# Substitutions in a nanobody against ribosomal protein uL22

An aspartate on a helix marked the middle of the site, with small alanines and serines nearby and an arginine and a lysine to either side. The target was large ribosomal subunit protein uL22 from Candidatus Gottesmanbacteria, and the binder was a nanobody. All structures here were modeled, so every effect on binding is a prediction rather than a measurement.

Target sequence: MDYTATIKYIRTSPRKLRLVADAVRALPIERALGALLHVPQAAARPLADAISSAVANAKAKQADVSGLTFKTLEIGGGPVMKRYREVSRGQAHGYKKRMSHIRVVLTDEHKSETVTKRVT

Starting binder: QVKLQESGGGLVQPGESLTLSCAVSVRTFRLFDMGWYRQAPGKQREMVASIFRYGLPYYLDSVKGRFTVSRDNTKNTVKLQMNSLKPEDTAIYYCNAVDLGSPGFPDYWGQGTQVTVSS

Structure prediction before any mutation:
């Protein structure tokens, strides 16, 4: 069984999100959420909540959360959001902020135990 | 040591609104994922809404657009605004807290508050 969450329009760049996602993708879900508590980068916040949302979807379908692992943890580039900032003297400056999407797919299927000898 | 106290339940007519509140006695409230569950007589407890530690909400499909969950990390409270209530929303509503700062992610439950929507 796969359990999915997609979180769109996150105001953190895809690069920053991918760095944090790469750090936790290989972990079991409970360890990933725990590790993200100690990540100082702000990108950890939306990533943790996105993972929690996929876990909530699994709970709604009566899944055993303790057995969940990542099937997918992907960061997509979203639309560029045009922003204006009012600065001193009443002037506004236009700038662009790249937004992101997070796609989480969790699975309750066991990984093959220690088949690390395959050459790719 | 983690205690949860629900309030705000009651008897209402269909289409009316209620606000449930949950006060949480813990110093590390910001490290908790919070949720509301309900249990009708003879049914299993089901998740209704959650609000994760950084503020992302989740809703059961049958309550989307009618219920709103929120949290206040300065007051250690979680609220569930329930609008357009229906008889099928009748249940005991429980506050749940998941401690993401502790190994095994232990959870804690309140005693529940009754919500009754007359048919």
């Amino acid at each position: 069984m796969d359990y999915t969450a997609t979180i769109k329009y996150i105001r953190t760049s895809p690069r920053k999100l991918r760095l944090v996602a790469d750090a936790v993708r290989a972990l079991p879900i409970e360890r990933a959420l725990g590790a993200l508590l100690h990540v100082p980068q702000a990108a950890a916040r939306p990533l943790a909540d996105a993972i929690s949302s996929a876990v909530a979807n699994a709970k709604a379908k009566q899944a055993d959360v303790s057995g969940l692992t990542f099937k997918t943890l992907e960061i997509g580039g979203g639309p560029v959001m045009k922003r204006y900032r009012e600065v001193s003297r009443g002037q506004a400056h236009g700038y662009k902020k790249r937004m992101s999407h997070i796609r989480v797919v969790l699975t309750d299927e066991h990984k093959s135990e220690t088949v690390t000898k395959r050459v790719t | 040591q983690v205690k949860l106290q629900e309030s705000g339940g009651g008897l209402v007519q269909p289409g009316e609104s209620l606000t449930l509140s949950c006060a949480v006695s813990v110093r590390t409230f910001r490290l908790f994922d919070m949720g509301w569950y309900r249990q009708a007589p003879g049914k299993q407890r089901e998740m209704v809404a959650s609000i994760f530690r950084y503020g992302l909400p989740y809703y059961l499909d049958s309550v989307k657009g009618r219920f709103t969950v929120s949290r206040d990390n300065t007051k250690n409270t979680v609220k569930l605004q329930m609008n357009s209530l229906k008889p099928e929303d009748t249940a005991i509503y429980y506050c749940n807290a998941v401690d993401l700062g502790s190994p095994g992610f232990p959870d804690y439950w309140g005693q529940g508050t009754q919500v009754t929507v007359s048919s």

Numbering ran sequentially along each chain, without an antibody scheme. Each round was built on, and compared with, the best design so far, called the template.

## Round 1: tryptophan in place of Tyr54

Binder Tyr54, in CDR2, lay against target Arg45, Ala48 and Asp49, with a backbone hydrogen bond to Asp49. According to the prediction, tryptophan made the binder worse at holding the target. The larger ring lost Ala48, and the pose shifted, pulling binder Met47 and Tyr58 off target Ala56. Its bulk probably fitted poorly.

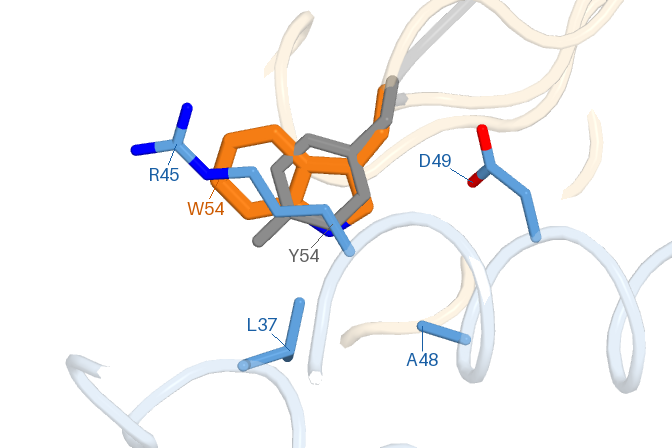
Tryptophan (orange) in place of Tyr54 (gray), with target Leu37, Arg45, Ala48 and Asp49 (blue). In every panel, a dashed line is a polar contact in that particular model; the text counts only contacts that most of the models share.

## Round 2: leucine in place of Phe52

Binder Phe52, also in CDR2, covered target Asp49, Ser52, Ser53 and Ala56. With leucine, the binder was predicted to bind far less readily. No reliable pose emerged, suggesting that this shallow stretch of helix needed a broad, flat ring.

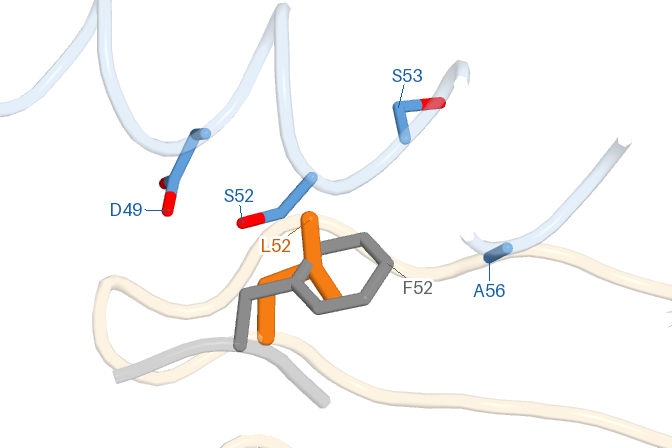
Leucine in place of Phe52, with target Asp49, Ser52, Ser53 and Ala56.

## Round 3: arginine in place of Gly55

Binder Gly55 made a backbone hydrogen bond to target Asp49. When arginine was applied, predicted binding went sharply down. The complex could not be modeled confidently. Despite the complementary charge, the turn may have needed glycine's small size or backbone freedom.

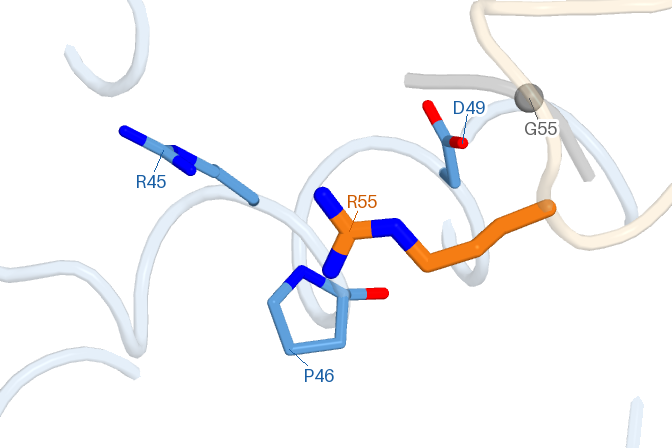
Arginine in place of Gly55, laid onto the earlier pose, with target Arg45, Pro46 and Asp49.

## Round 4: tyrosine in place of Asp33

Binder Asp33, in CDR1, hydrogen-bonded to target Ser52 and sat near the like charge of target Asp49. Tyrosine yielded a much looser binder in the prediction, with no settled pose. The ring was probably too large for the space.

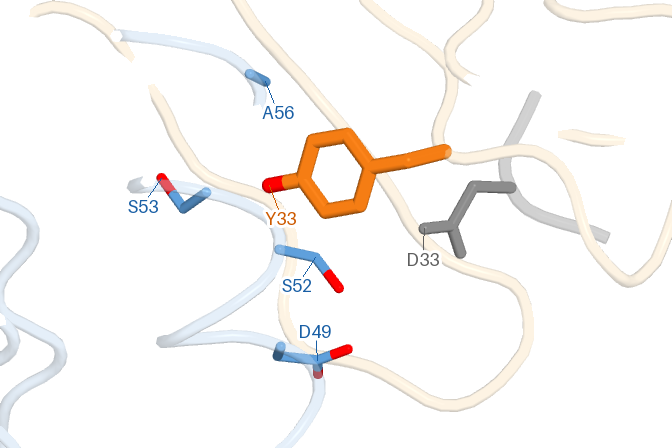
Tyrosine in place of Asp33, with target Asp49, Ser52, Ser53 and Ala56.

## Round 5: aspartate in place of Phe52

This substitution returned to the binder ring covering the target helix from Asp49 to Ala56. The binder bearing aspartate was predicted to underperform the template badly. Its placement was uncertain. Losing the ring and putting a negative charge near target Asp49 could both have contributed.

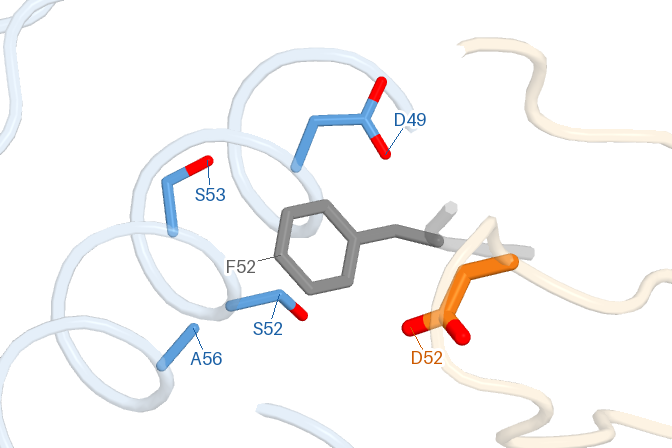
Aspartate in place of Phe52, with target Asp49, Ser52, Ser53 and Ala56.

## Round 6: isoleucine in place of Leu56

Binder Leu56 touched target Ile7, on a strand, and Asp49, to which its backbone hydrogen-bonded. According to the prediction, isoleucine weakened the binder's hold. Those contacts survived, though binder Met47 left target Lys59. Branching nearer the backbone may have strained the loop, but the contacts gave no clear explanation.

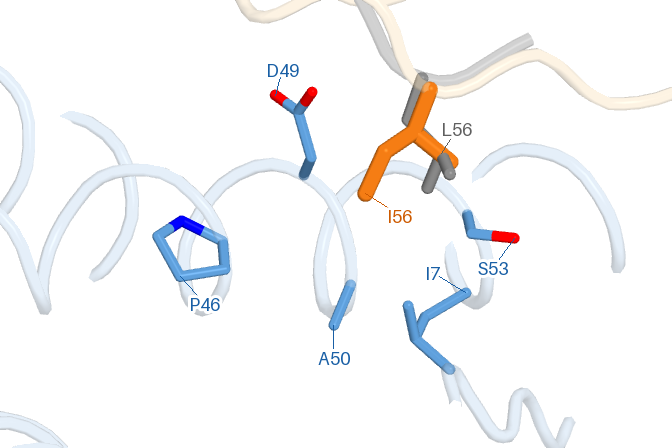
Isoleucine in place of Leu56, with target Ile7, Pro46, Asp49, Ala50 and Ser53.

## Round 7: isoleucine in place of Tyr54

The binder's tyrosine ring rested on target Arg45, Ala48 and Asp49. Carrying isoleucine, the binder was expected to bind much less readily, and no dependable pose was found. A short, branched side chain probably could not span that surface.

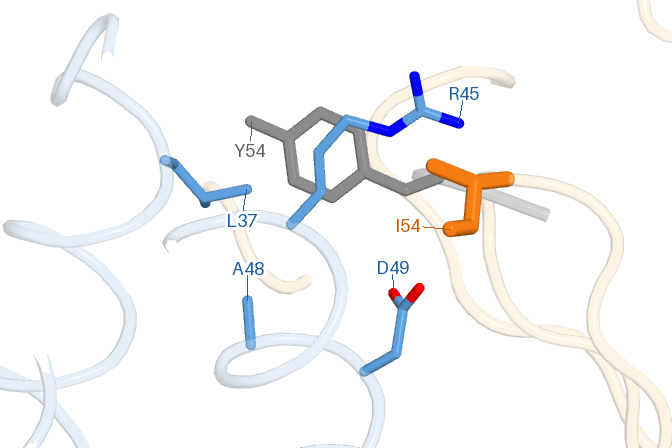
Isoleucine in place of Tyr54, with target Leu37, Arg45, Ala48 and Asp49.

## Round 8: glycine in place of Phe105

Binder Phe105, in CDR3, leaned on target Glu30 and Leu33. With glycine applied, predicted binding went up, and this became the template. Glycine made no lasting contact, but binder Leu100 reached target Leu33, binder Pro103 met target Glu30, and binder Asp107 formed a salt bridge with target Lys59. Removing the ring apparently let the loop settle differently.

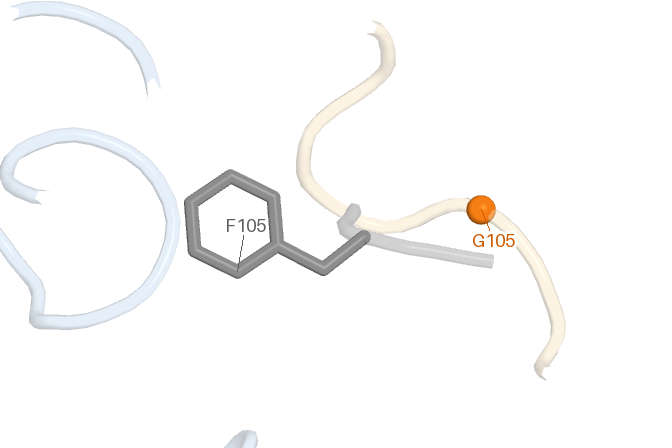
Glycine in place of Phe105, with the old binder laid onto the new pose and no target residue close enough to draw.

## Round 9: arginine in place of Pro103

Binder Pro103 now rested on target Glu30. Arginine yielded a far looser binder in the model. It only grazed the glutamate and formed no salt bridge, although binder Gln44 gained a hydrogen bond to target Gln62. Proline's rigidity may have supported this loop arrangement.

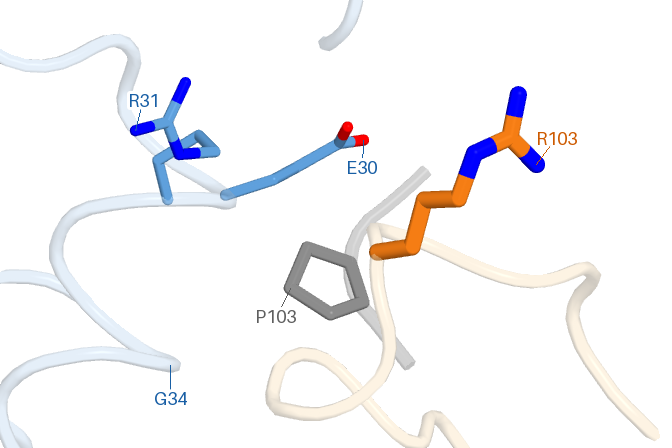
Arginine in place of Pro103, with target Glu30, Arg31 and Gly34.

## Round 10: alanine in place of Leu56, serine in place of Pro103, phenylalanine in place of Gly105

Binder Leu56 touched target Ile7 and Asp49, Pro103 touched target Glu30, and Gly105 had no steady partner. The binder bearing all three substitutions was predicted to fall far short of the template. Alanine lost Ile7, serine lost Glu30, and phenylalanine regained Glu30 and Leu33, while the contacts of binder Leu100 and Asp107 disappeared. No single substitution could be blamed.

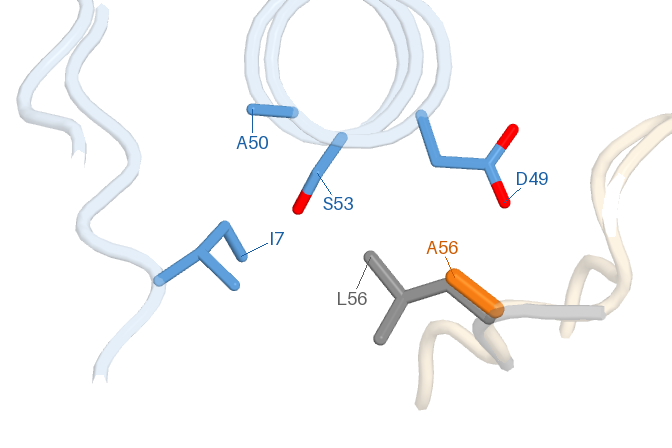
Alanine in place of Leu56, with target Ile7, Asp49, Ala50 and Ser53.

## Round 11: tyrosine in place of Phe52, leucine in place of Gly101, aspartate in place of Pro103

Binder Phe52 covered the target's Asp49 helix, Gly101 brushed target Leu37, and Pro103 met target Glu30. According to the prediction, the combination left the binder far worse at holding the target, without a credible pose. A crowded hydroxyl, added loop bulk or repulsion from Glu30 might each have mattered.

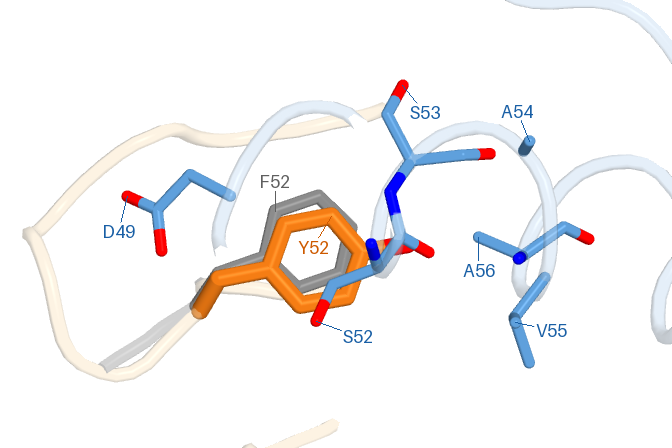
Tyrosine in place of Phe52, laid onto the earlier pose, with target Asp49 and Ser52 through Ala56.

## Round 12: isoleucine in place of Arg53, glutamate in place of Val98, phenylalanine in place of Gly105

Binder Arg53 touched target Leu37 and hydrogen-bonded to the backbone of target Leu33. Binder Val98 only skimmed target Lys59, and Gly105 had no stable contact. With these substitutions, the binder was predicted to bind more readily and became the template.

Isoleucine kept the Leu37 contact, glutamate formed a salt bridge with Lys59, and phenylalanine returned to target Glu30 and Leu33. The backbone of binder Gly104 also bonded to Glu30, while the round 8 contacts of binder Leu100, Pro103 and Asp107 were lost. The new charge pair was a plausible contributor, but its effect was not isolated.

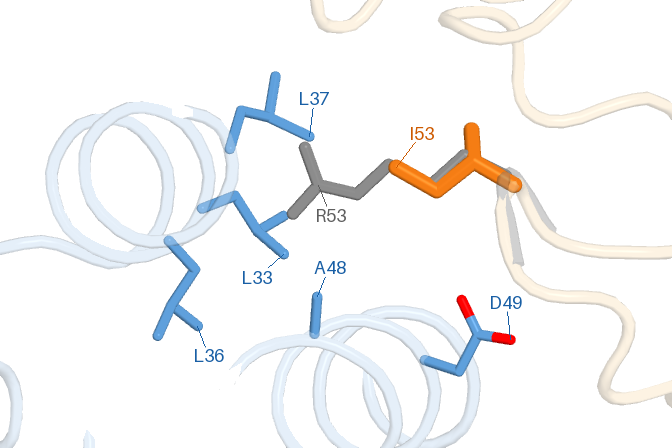
Isoleucine in place of Arg53, with target Leu33, Leu36, Leu37, Ala48 and Asp49.

## Round 13: tyrosine in place of Ile53

Binder Ile53 sat against target Leu37. When tyrosine was applied, computed binding dropped steeply, and the pose became uncertain. A rigid ring may have crowded a space that accommodated both flexible arginine and compact isoleucine.

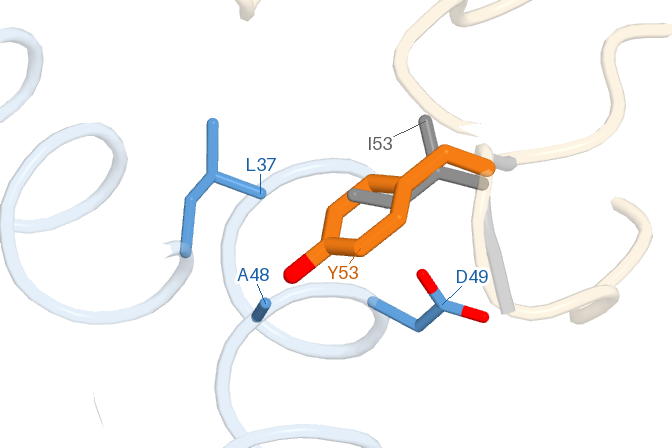
Tyrosine in place of Ile53, laid onto the earlier pose, with target Leu37, Ala48 and Asp49.

## Round 14: asparagine in place of Asp33

Binder Asp33 bonded to target Ser52 while lying near target Asp49. Asparagine yielded a tighter predicted binder, which became the template. The hydrogen bond remained, although binder Ile53 slipped off target Leu37. The neutral amide probably relieved charge repulsion while preserving size and polarity.

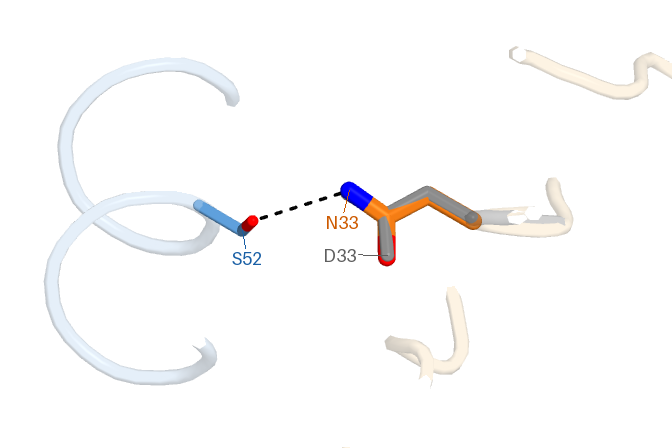
Asparagine in place of Asp33, with target Ser52.

## Round 15: lysine in place of Gly104

Binder Gly104 hydrogen-bonded to target Glu30 through its backbone. The binder bearing lysine was predicted to perform about like the template, which was retained. The backbone bond persisted and no salt bridge appeared, so the side chain seemed to add little.

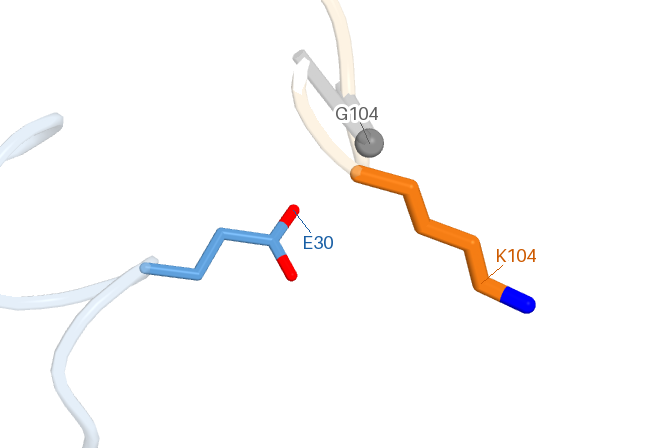
Lysine in place of Gly104, with target Glu30.

## Round 16: alanine in place of Asn33

Binder Asn33 held the hydrogen bond to target Ser52. According to the prediction, alanine made the binder much worse at holding the target. That bond vanished, as did the one between binder Tyr58 and target Asn57, and new contacts elsewhere did not compensate. Neutrality alone was apparently insufficient at position 33.

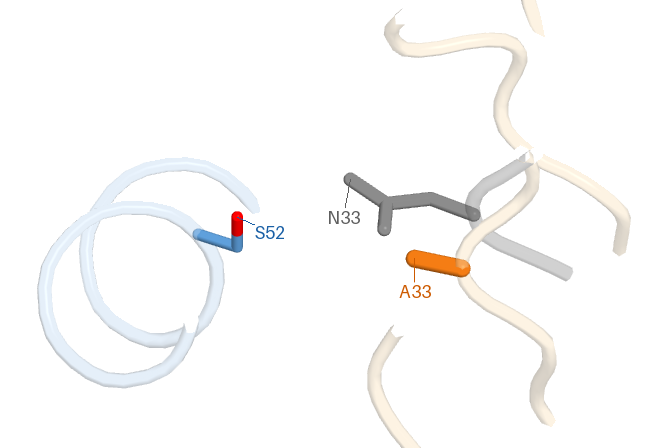
Alanine in place of Asn33, with target Ser52.

## Round 17: alanine in place of Asn33, methionine in place of Leu100, serine in place of Gly104

Binder Asn33 bonded to target Ser52, Leu100 lightly touched target Leu37 and Ser52, and Gly104 bonded to target Glu30. So altered, the binder was expected to bind far less readily, and no trustworthy pose emerged. Alanine alone had been costly, so it may have sufficed to explain the loss.

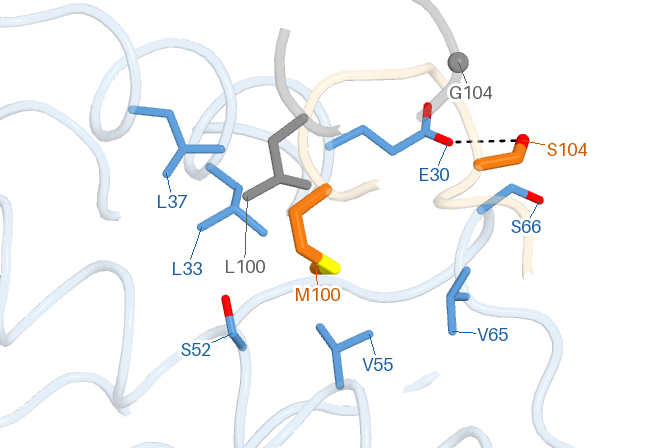
Methionine in place of Leu100 and serine in place of Gly104, with target residues including Glu30, Leu33, Leu37 and Ser52.

## Round 18: glutamate in place of Tyr54

Binder Tyr54 still lay across target Arg45, Ala48 and Asp49. With glutamate applied, predicted binding fell sharply. A salt bridge with Arg45 formed, but the Ala48 contact and the backbone bond to Asp49 were lost. The charge pair probably could not offset the missing ring and the acid's closeness to Asp49.

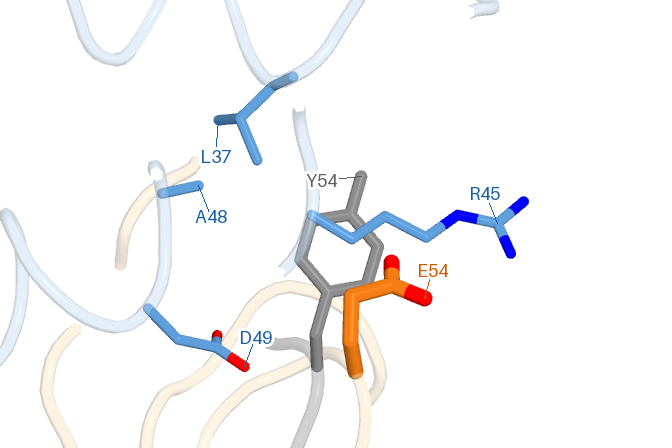
Glutamate in place of Tyr54, with target Leu37, Arg45, Ala48 and Asp49.

## Round 19: phenylalanine in place of Tyr54, methionine in place of Glu98, leucine in place of Gly104

Binder Tyr54 covered target Arg45, Ala48 and Asp49, Glu98 paired with target Lys59, and Gly104 bonded to target Glu30. Together, the substitutions yielded a much looser predicted binder. Phenylalanine kept the tyrosine's contacts and added target Leu37, methionine traded the salt bridge for packing on target Val55, Ala56 and Lys59, and leucine added target Ser66. The pose shifted, taking binder Phe52 and Tyr58 off Ala56. That shift or the lost salt bridge may have outweighed the added packing, but the substitutions could not be separated.

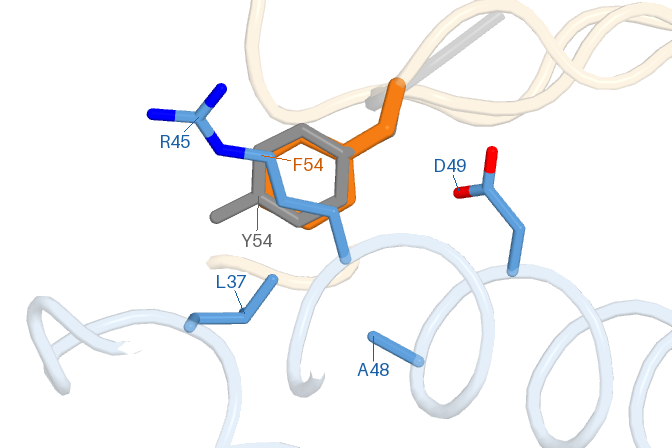
Phenylalanine in place of Tyr54, with target Leu37, Arg45, Ala48 and Asp49.

## The resulting design

The best design was the round 14 template, predicted to bind far better than the start, with a confidently modeled interface. It carried asparagine in place of Asp33, isoleucine in place of Arg53 and glutamate in place of Val98, with Phe105 restored.

Final binder: QVKLQESGGGLVQPGESLTLSCAVSVRTFRLFNMGWYRQAPGKQREMVASIFIYGLPYYLDSVKGRFTVSRDNTKNTVKLQMNSLKPEDTAIYYCNAEDLGSPGFPDYWGQGTQVTVSS

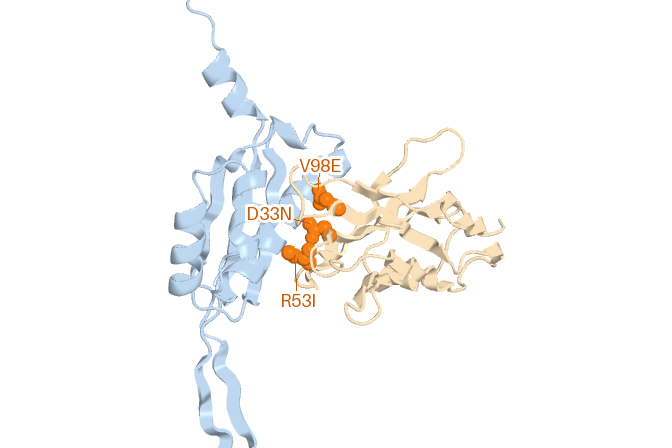
The final complex, with the target pale blue, the binder pale orange and side chains that differ from the start as orange spheres.

## What this target wanted from a binder

The predictions favored an intact CDR2 around target Asp49, which hydrogen-bonded to the backbone of binder residues 53 through 56. They favored phenylalanine at binder position 52 over the helix's small residues, tyrosine at 54 against target Arg45 and Ala48, glycine at 55, and leucine at 56 reaching target Ile7. Binder position 33 did best with a small, neutral amide bonded to target Ser52.

Around this core, binder Met47 and Tyr58 covered target Ala56, Tyr58 bonded to target Asn57, and binder Gln44 bonded to target Gln62. Glutamate at binder position 98, facing target Lys59, and isoleucine at 53 were favored as part of a combination. CDR3 could meet target Glu30 and Leu33 with or without Phe105, depending on the surrounding sequence.

The predictions argued against large rings at binder positions 33 and 53, alanine at 33, losing the ring at 52 or 54, enlarging it at 54, and placing acids near target Asp49. Opposite charge alone was a poor guide, since arginine at 55 or 103, lysine at 104 and glutamate at 54 brought no predicted gain.